# A minibinder against phosphoglycerate mutase, side chain by side chain

Our target was the 2,3-diphosphoglycerate-dependent phosphoglycerate mutase from Porphyromonas. The site was built mostly from loops and short helical stretches, with many aromatic side chains among its polar groups.

The target sequence: MKLLLIRHTSVDVKPGLCYGASDVPLRDSFCEEAALVKTRLSGYQIDQAFTSPLSRCKRLAEYCGFPHAVADSRLIERNFGAWEGLEYARINDPQLHLWYDDFVHTRATEGESFMDVVHRTEGFLEELKETIPPPHTSALFTHGGVITALRFLVEHCSLDNILDLQVPYGTVYPLEL

The starting design, a minibinder of 63 residues: NRLMDELRELYPKRGSFTSKQIFRFAELFIALVFSGFIPRTERDKRDFARFQDLADEILELQH

Structure prediction before any mutation:
């Protein structure tokens, strides 16, 4: 089956702000960015759509013609727990240093590690394999860290090169499951 | 400034960074900001802006 991994458009937050599970506003350029995303999707026959329940993904799904995309909490960005809404430069938590050293396995305080995101998205993919017809194309409106986790799972990439899996705002990334 | 010097030494190598080196760069930049550093010379302003842009890019990868 084919997946289209869609990263939401740019957000209106202070540079260096930590966010993930927090619902943050979109930039005023939303309509221009979303129109490009919709154009990138026009070459595909999309049989169903799923979305993160966070507004930055749901608004994009709606703009792209999927107001009934199925919300699934497993598509929410990495939860940064106690760090959410703080500037990284002002987080005075020893756990942050451990996270810089090994973000793959270190959990944010009261939050998730990268591997926690991998595990919940793996469960989502297993459910899709059981419920969605193999020739179907599914659109997934989601976040940067979730796309990285899904690419790691399906493309079997090295953890040493995990940052090479990243995609810009408004990217449509086709992934064959 | 010691942190500026470390960042200047690392920044030219950014195309060959491993994931650990990328996060090390972001950690060093955040330590510089936390220290209250304010760039005063044109060289420091230029380099600080470049380092900030790279650190912001690295941290956005998690969002």
């Amino acid at each position: 089956m084919k997946l289209l991994l869609i990263r939401h458009t740019s957000v209106d937050v202070k540079p260096g702000l930590c966010y993930g599970a927090s619902d943050v506003p979109l930039r005023d350029s939303f309509c221009e960015e979303a129109a490009l995303v919709k154009t990138r999707l026009s070459g595909y026959q999309i049989d169903q759509a799923f979305t993160s329940p966070l507004s930055r993904c749901k608004r994009l799904a709606e703009y792209c013609g999927f107001p009934h995309a199925v919300a699934d909490s497993r598509l929410i960005e990495r939860n940064f727990g106690a760090w959410e809404g703080l500037e990284y430069a002002r987080i005075n938590d020893p756990q942050l240093h451990l996270w810089y050293d090994d973000f793959v396995h270190t959990r944010a305080t009261e939050g998730e590690s990268f591997m926690d995101v991998v595990h919940r998205t793996e469960g989502f993919l297993e459910e899709l394999k059981e419920t969605i017809p193999p020739p179907h194309t599914s659109a997934l409106f989601t976040h940067g860290g979730v796309i990285t986790a899904l690419r790691f799972l399906v493309e079997h990439c090295s953890l040493d090169n995990i940052l090479d899996l990243q995609v810009p705002y408004g990217t449509v990334y086709p992934l064959e499951l | 400034n010691r942190l500026m010097d470390e960042l200047r030494e690392l920044y030219p190598k950014r195309g060959s960074f491993t994931s650990k080196q990328i996060f090390r760069f972001a950690e060093l930049f955040i330590a510089l900001v936390f220290s209250g550093f304010i760039p005063r010379t044109e060289r420091d302003k230029r380099d600080f802006a470049r380092f900030q842009d790279l650190a912001d890019e690295i941290l956005e990868l998690q969002h």

Let's get our bearings. The binder's second helix ran past target residues L163, F103, Y100, H97 and A89. Its third helix and C-terminal tip reached toward target residues R7, Y19, F80, Y88, W99 and Y169.

Every structure and every change in binding here was a computed prediction, and none was checked by experiment. We will compare each mutant with the baseline, the best design up to that point. Substitutions always refer to the binder.

## The C-terminal tip and the polar contacts

We begin with S19N/H63F. Binder S19 had hydrogen-bonded to the backbone of target D160. Binder H63 had nestled among target C18, Y19, F80 and Y88, with hydrogen bonds to Y88 and the Y19 backbone. Predicted affinity was essentially unchanged, and the starting design remained the baseline. N19 now bonded to the target backbone at L159 and I162, while F63 lay against W99, F103 and I162. New nonpolar contact may have offset the histidine's lost hydrogen bonds.

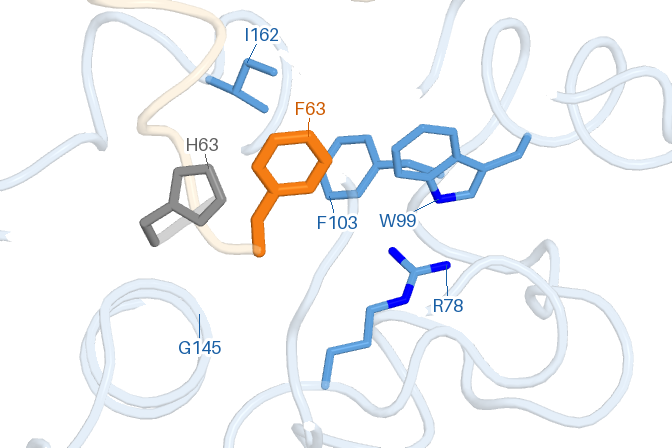
H63F near target R78, W99, F103 and I162, with the old binder laid onto the new pose, the old side chain gray, the new one orange and target residues blue. Throughout, dashed lines are the polar contacts of just the one model drawn; only those that persist from model to model count as bonds in the text.

Next came L59M/E60R, on the third helix. L59 had rested on target Y88 and W99, and E60 had formed a salt bridge with target R7 and hydrogen bonds with Y19 and Y169. This mutant came out behind in the prediction. It could not be placed reliably, so we have no new contacts to inspect. An arginine facing R7 could be repelled, though the methionine may also have contributed.

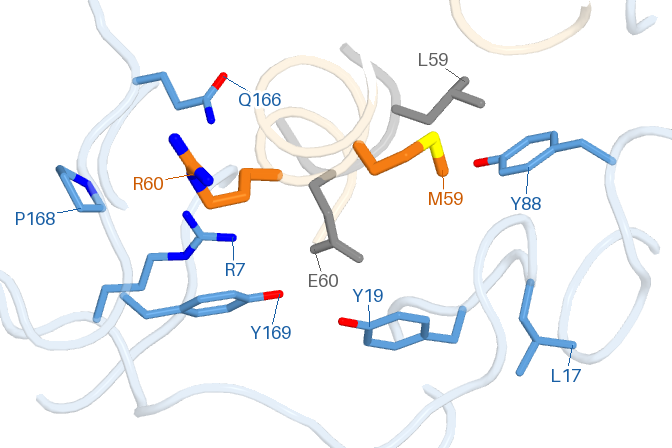
L59M/E60R with target R7, Y19, Y88 and Y169.

L61I/Q62H changed the next two positions. L61 had touched target L163 and Q166, while Q62 had hydrogen-bonded to target R78 and leaned on F80, W99 and F103. The modelled interface held level, and the baseline stayed. I61 kept the leucine's partners, adding target I162 and a backbone hydrogen bond to G145. H62 kept the aromatic neighbors but lost R78, so the small gains and losses may have cancelled.

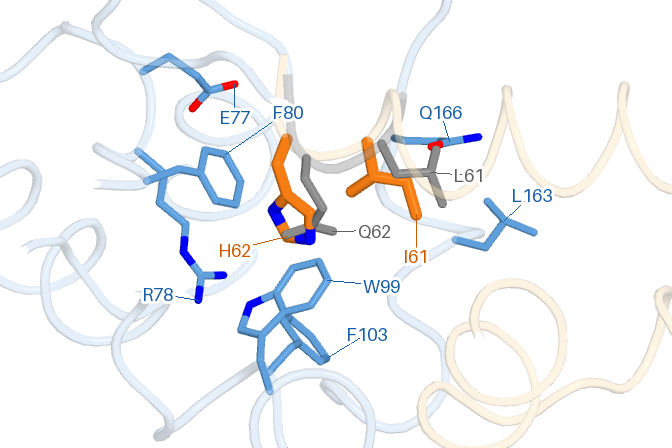
L61I/Q62H with target R78, F80, W99, F103, L163 and Q166.

What about Q62A, which cut that same glutamine, with its bond to target R78 and its aromatic contacts, down to a methyl group? Predicted binding was about as strong as before. The alanine touched only target W99, which suggests that the glutamine's other contacts had been worth little.

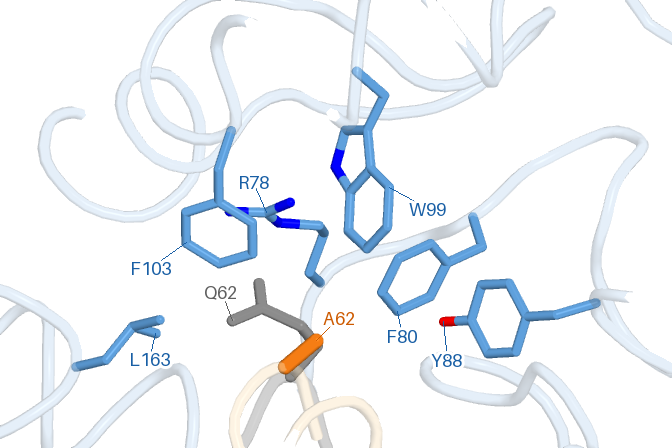
Q62A with target R78, F80, W99 and F103.

E60Q exchanged an acid for an amide at the residue that had engaged target R7, Y19 and Y169. Predicted affinity fell, and the binder's position became uncertain. Glutamine has nearly the shape of glutamate, so the likely loss was the carboxylate, which offers a negative charge and two good hydrogen-bond acceptors.

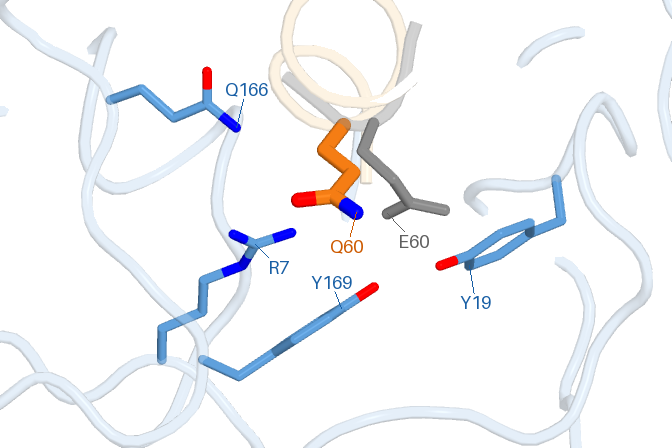
E60Q with target R7, Y19, Q166 and Y169.

Over on the second helix, E27D shortened a glutamate that had hydrogen-bonded to target H97 and lain along Y100. Predicted binding was weaker, with no dependable model of the complex. Since the charge was preserved, we might suspect the shorter reach of aspartate, or its poorer fit in a helix.

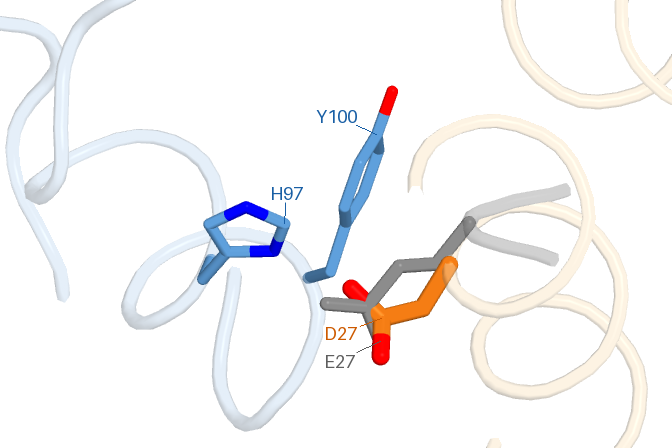
E27D with target H97 and Y100.

## Around the aromatic patch at target W99 and F103

Q62L put a hydrocarbon where the glutamine had met target R78, F80, W99 and F103. The prediction was roughly a tie, leaving the starting design as the baseline. Like alanine, leucine contacted only W99, so extra nonpolar bulk apparently found nothing more to grip.

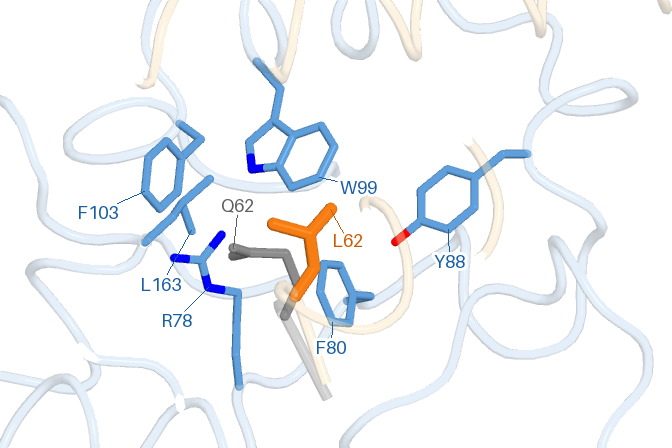
Q62L with target R78, F80, W99 and F103.

F23M approached this patch from the second helix, where the phenylalanine had pressed against target Y100, F103 and L163. Predicted affinity rose sharply, and this mutant became the baseline. M23 kept all those partners and also reached W99. Nearby, binder S19 gained hydrogen bonds to the target backbone at I162 and L163. A flexible methionine can thread between aromatic rings where a rigid phenyl group cannot, and that plausibly let the helix settle more snugly.

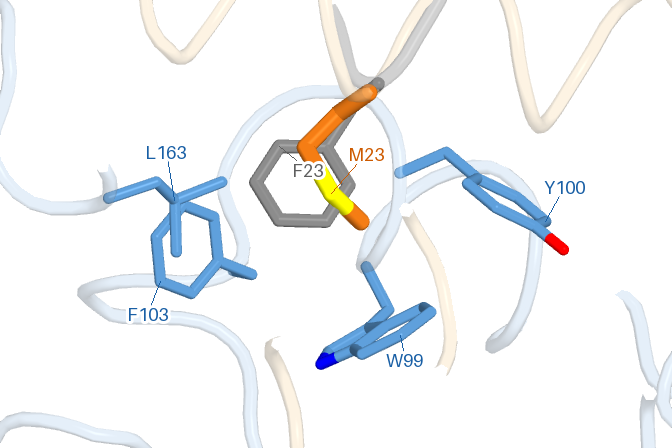
F23M with target W99, Y100, F103 and L163.

## The third helix and the target's N-terminal region

With M23 in place, E60Y replaced the glutamate that had been hydrogen-bonding to target Y19 and Y169. The modelled interface deteriorated badly, and no trustworthy arrangement emerged. Tyrosine can form hydrogen bonds too, but its hydroxyl is neutral and sits beyond a bulky ring, probably a poor stand-in for the carboxylate.

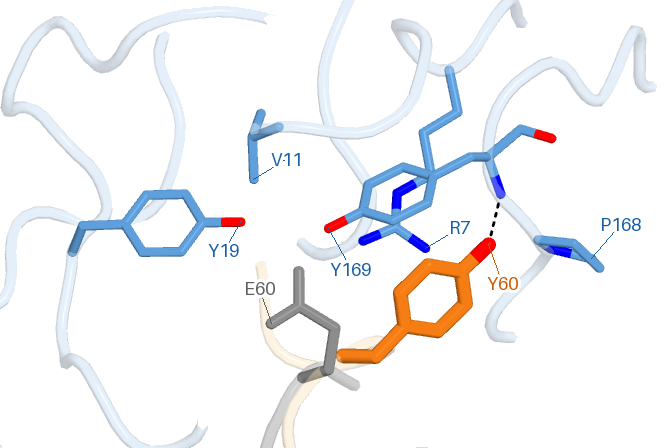
E60Y with target R7, V11, Y19 and Y169.

E60F offered a plain phenyl ring to the same two target tyrosines that the glutamate had bonded. It came out far behind in the prediction, again without a settled binding geometry. Taken with the glutamine result, this suggests that the tyrosines mattered as hydrogen-bond donors. An aromatic neighborhood does not necessarily welcome another ring.

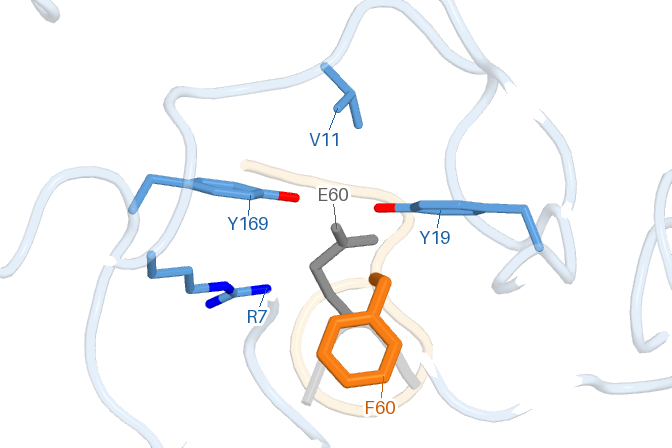
E60F laid onto the earlier design's pose, with target R7, V11, Y19 and Y169.

Now consider L61D/H63N. L61 had contacted target L163 and Q166, and H63 had occupied its niche among target C18, Y19, F80 and Y88. Predicted affinity hardly moved, so the pair was not kept. D61 formed a salt bridge with target R7, perhaps compensating for the leucine's lost contacts. N63 preserved the hydrogen bonds to Y88 and the Y19 backbone and added one to the L17 backbone, apparently doing much of the histidine's job.

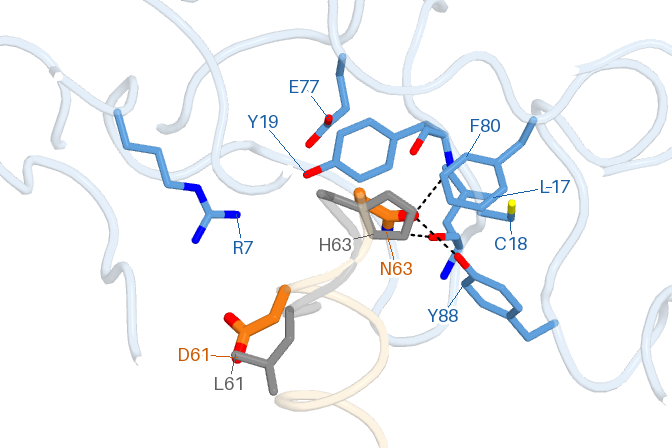
L61D/H63N with target R7, L17, C18, Y19, F80 and Y88.

A31D/D56F involved both interface helices. A31 had made no lasting contact with the target, and D56 had touched target P15. Predicted binding was stronger, and both substitutions entered the baseline. F56 covered target P15 and G16, whereas D31 only grazed H97. Proline and glycine present a surface that suits a flat ring, which makes F56 an appealing explanation, but neither substitution was tried alone and we cannot assign the credit.

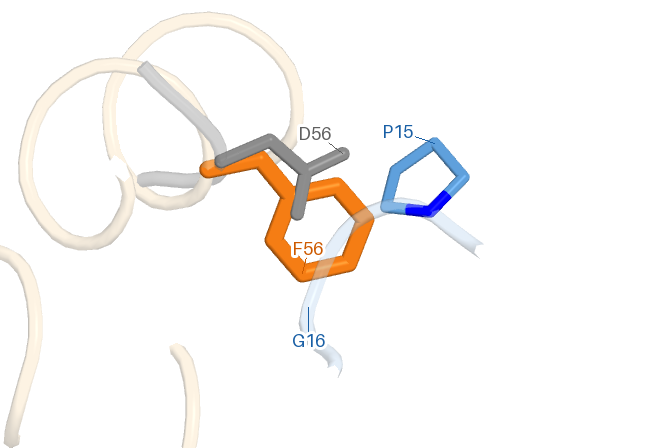
D56F with target P15 and G16.

## Along both interface helices

E27L removed a glutamate that, in this baseline, lay against target Y100 and close to the like charge of D101. Predicted affinity decreased. The leucine touched H97 and Y100 and would have eased any repulsion, so the local contacts do not readily explain the result. Together with E27D, it hints that this position needed both length and a polar end.

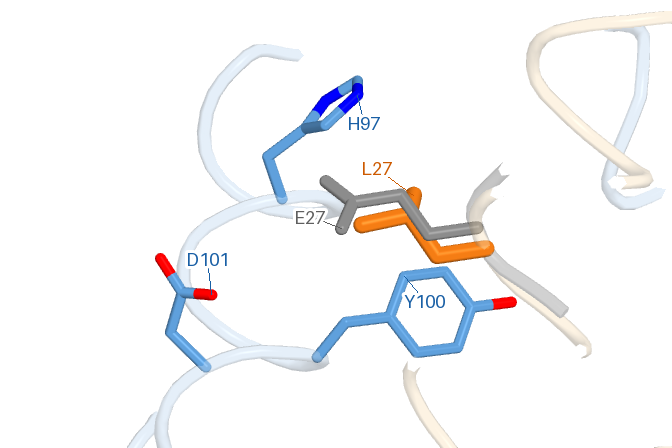
E27L with target H97, Y100 and D101.

M23Y/E60G altered the methionine lodged among target W99, Y100, F103 and L163, along with the glutamate bonded to target Y19 and Y169. Predicted affinity fell steeply, and the binder could not be positioned with confidence. Tyrosine may have crowded the aromatic patch, while glycine removed the carboxylate and could have loosened the helix. Either might have been enough.

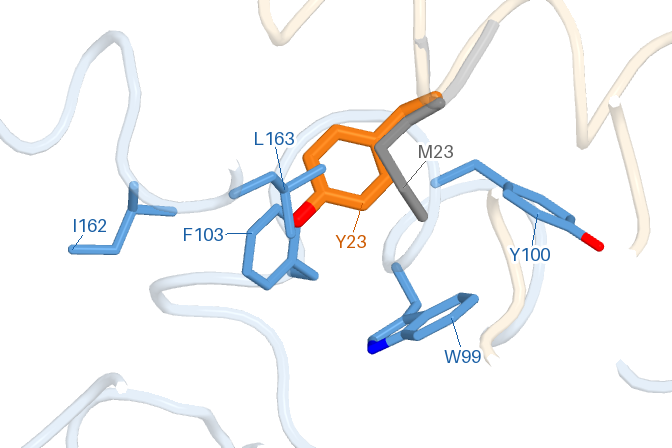
M23Y laid onto the earlier design's pose, with target W99, Y100, F103 and L163.

V33I/L59F enlarged two nonpolar residues: V33, which had touched target A89, and L59, which had rested against target Y88 and W99. Predicted binding was much weaker. I33 still met A89, while F59 kept Y88 but exchanged W99 for Y100. The ring may have fitted poorly in the leucine's space, although this pair cannot clear the isoleucine of blame.

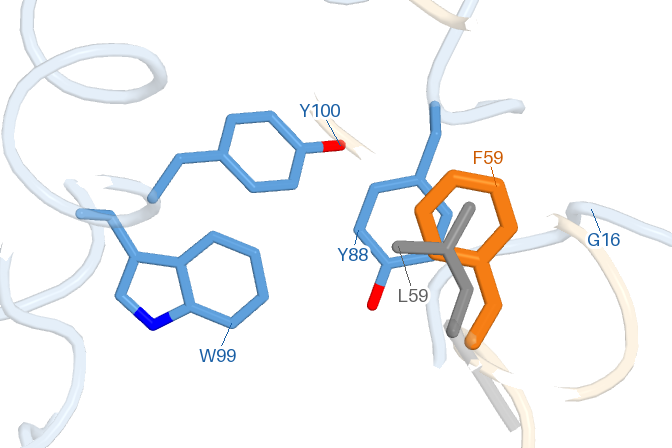
L59F with target G16, Y88, W99 and Y100.

F56A/E60D shrank two side chains, the ring over target P15 and G16 and the glutamate bonded to target Y19 and Y169. The modelled interface deteriorated greatly. A56 had no persistent partner. D60 touched Y169 and bonded to target R7 through its own backbone, but the hydrogen bonds to the tyrosines were gone. Both losses probably mattered, and the second suggests that charge at position 60 was not enough without reach.

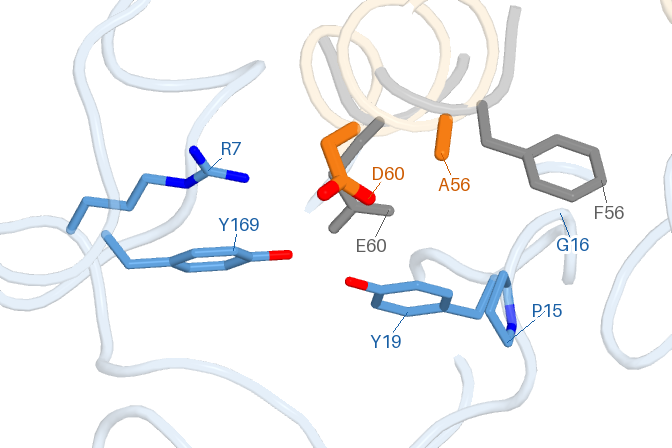
F56A/E60D with target R7, P15, G16, Y19 and Y169.

## Either side of target Y88

H63D placed an acid at the binder's tip, where histidine had contacted target C18, Y19, F80 and Y88 and bonded to Y88 and the Y19 backbone. This mutant came out behind in the prediction. D63 retained only a contact with Y19, and binder E60 lost its hydrogen bond to that tyrosine. Neutral phenylalanine and asparagine had been tolerated here, albeit in paired substitutions on earlier baselines, so the added negative charge is a reasonable suspect.

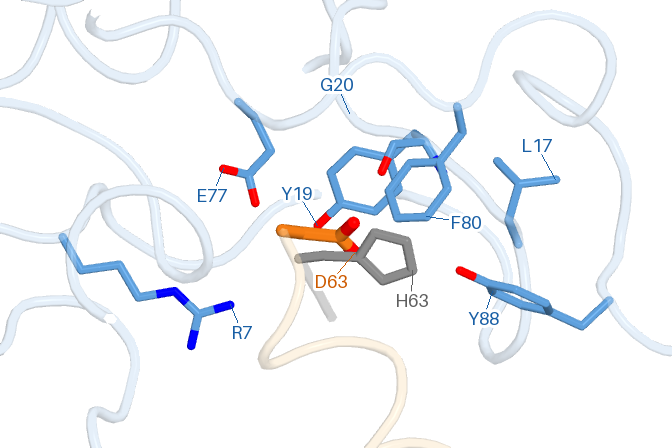
H63D with target R7, Y19, E77, F80 and Y88.

F34K put a lysine on the second helix in place of a phenylalanine that had leaned against target N92. Predicted affinity increased, and the substitution was kept. K34 lay along target A89 and hydrogen-bonded to the backbone of I91. Lysine combines a nonpolar stem with a hydrogen-bond donor at its end, which probably suited this partly polar edge better than a ring did.

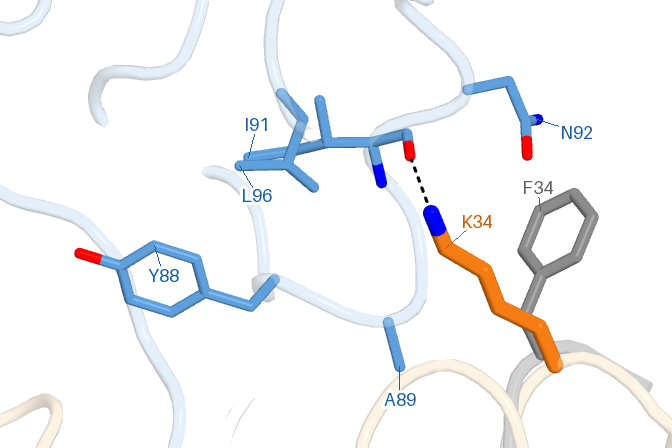
F34K with target Y88, A89, I91 and N92.

## The interface as a whole

That mutant was the best design overall, carrying F23M/A31D/F34K/D56F. It came out far ahead of the start in the prediction, and its interface was modelled with confidence.

Its sequence: NRLMDELRELYPKRGSFTSKQIMRFAELFIDLVKSGFIPRTERDKRDFARFQDLAFEILELQH

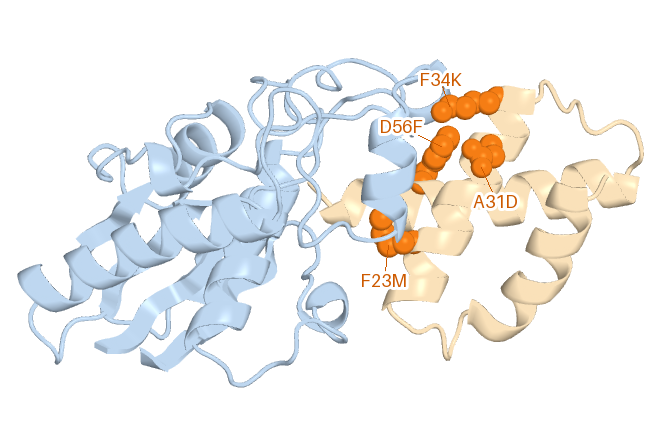
The whole final complex, with the target pale blue, the binder pale orange and the side chains that differ from the start as orange spheres.

So what did this target want from a binder? On the second helix, the predictions favored a flexible, nonpolar methionine at position 23, reaching among target W99, Y100, F103 and L163. They preferred glutamate to aspartate or leucine at 27, beside target H97 and Y100, and lysine to phenylalanine at 34, within reach of the target's I91 backbone.

On the third helix, they favored a full-length glutamate at 60, hydrogen-bonded to target Y19 and Y169 near R7. Every mutant that replaced it had weaker predicted binding. With less certainty, because the evidence came from paired substitutions, they favored an aromatic ring at 56 over target P15 and G16, accompanied by aspartate at 31, and leucine at 59 against target Y88 and W99.

Binder positions 61 and 62 were forgiving, and position 63 accepted the neutral residues tried. What the predictions argued against was neutralizing, shortening or enlarging E60, putting aspartate at 63, and adding bulk at 33 and 59 together.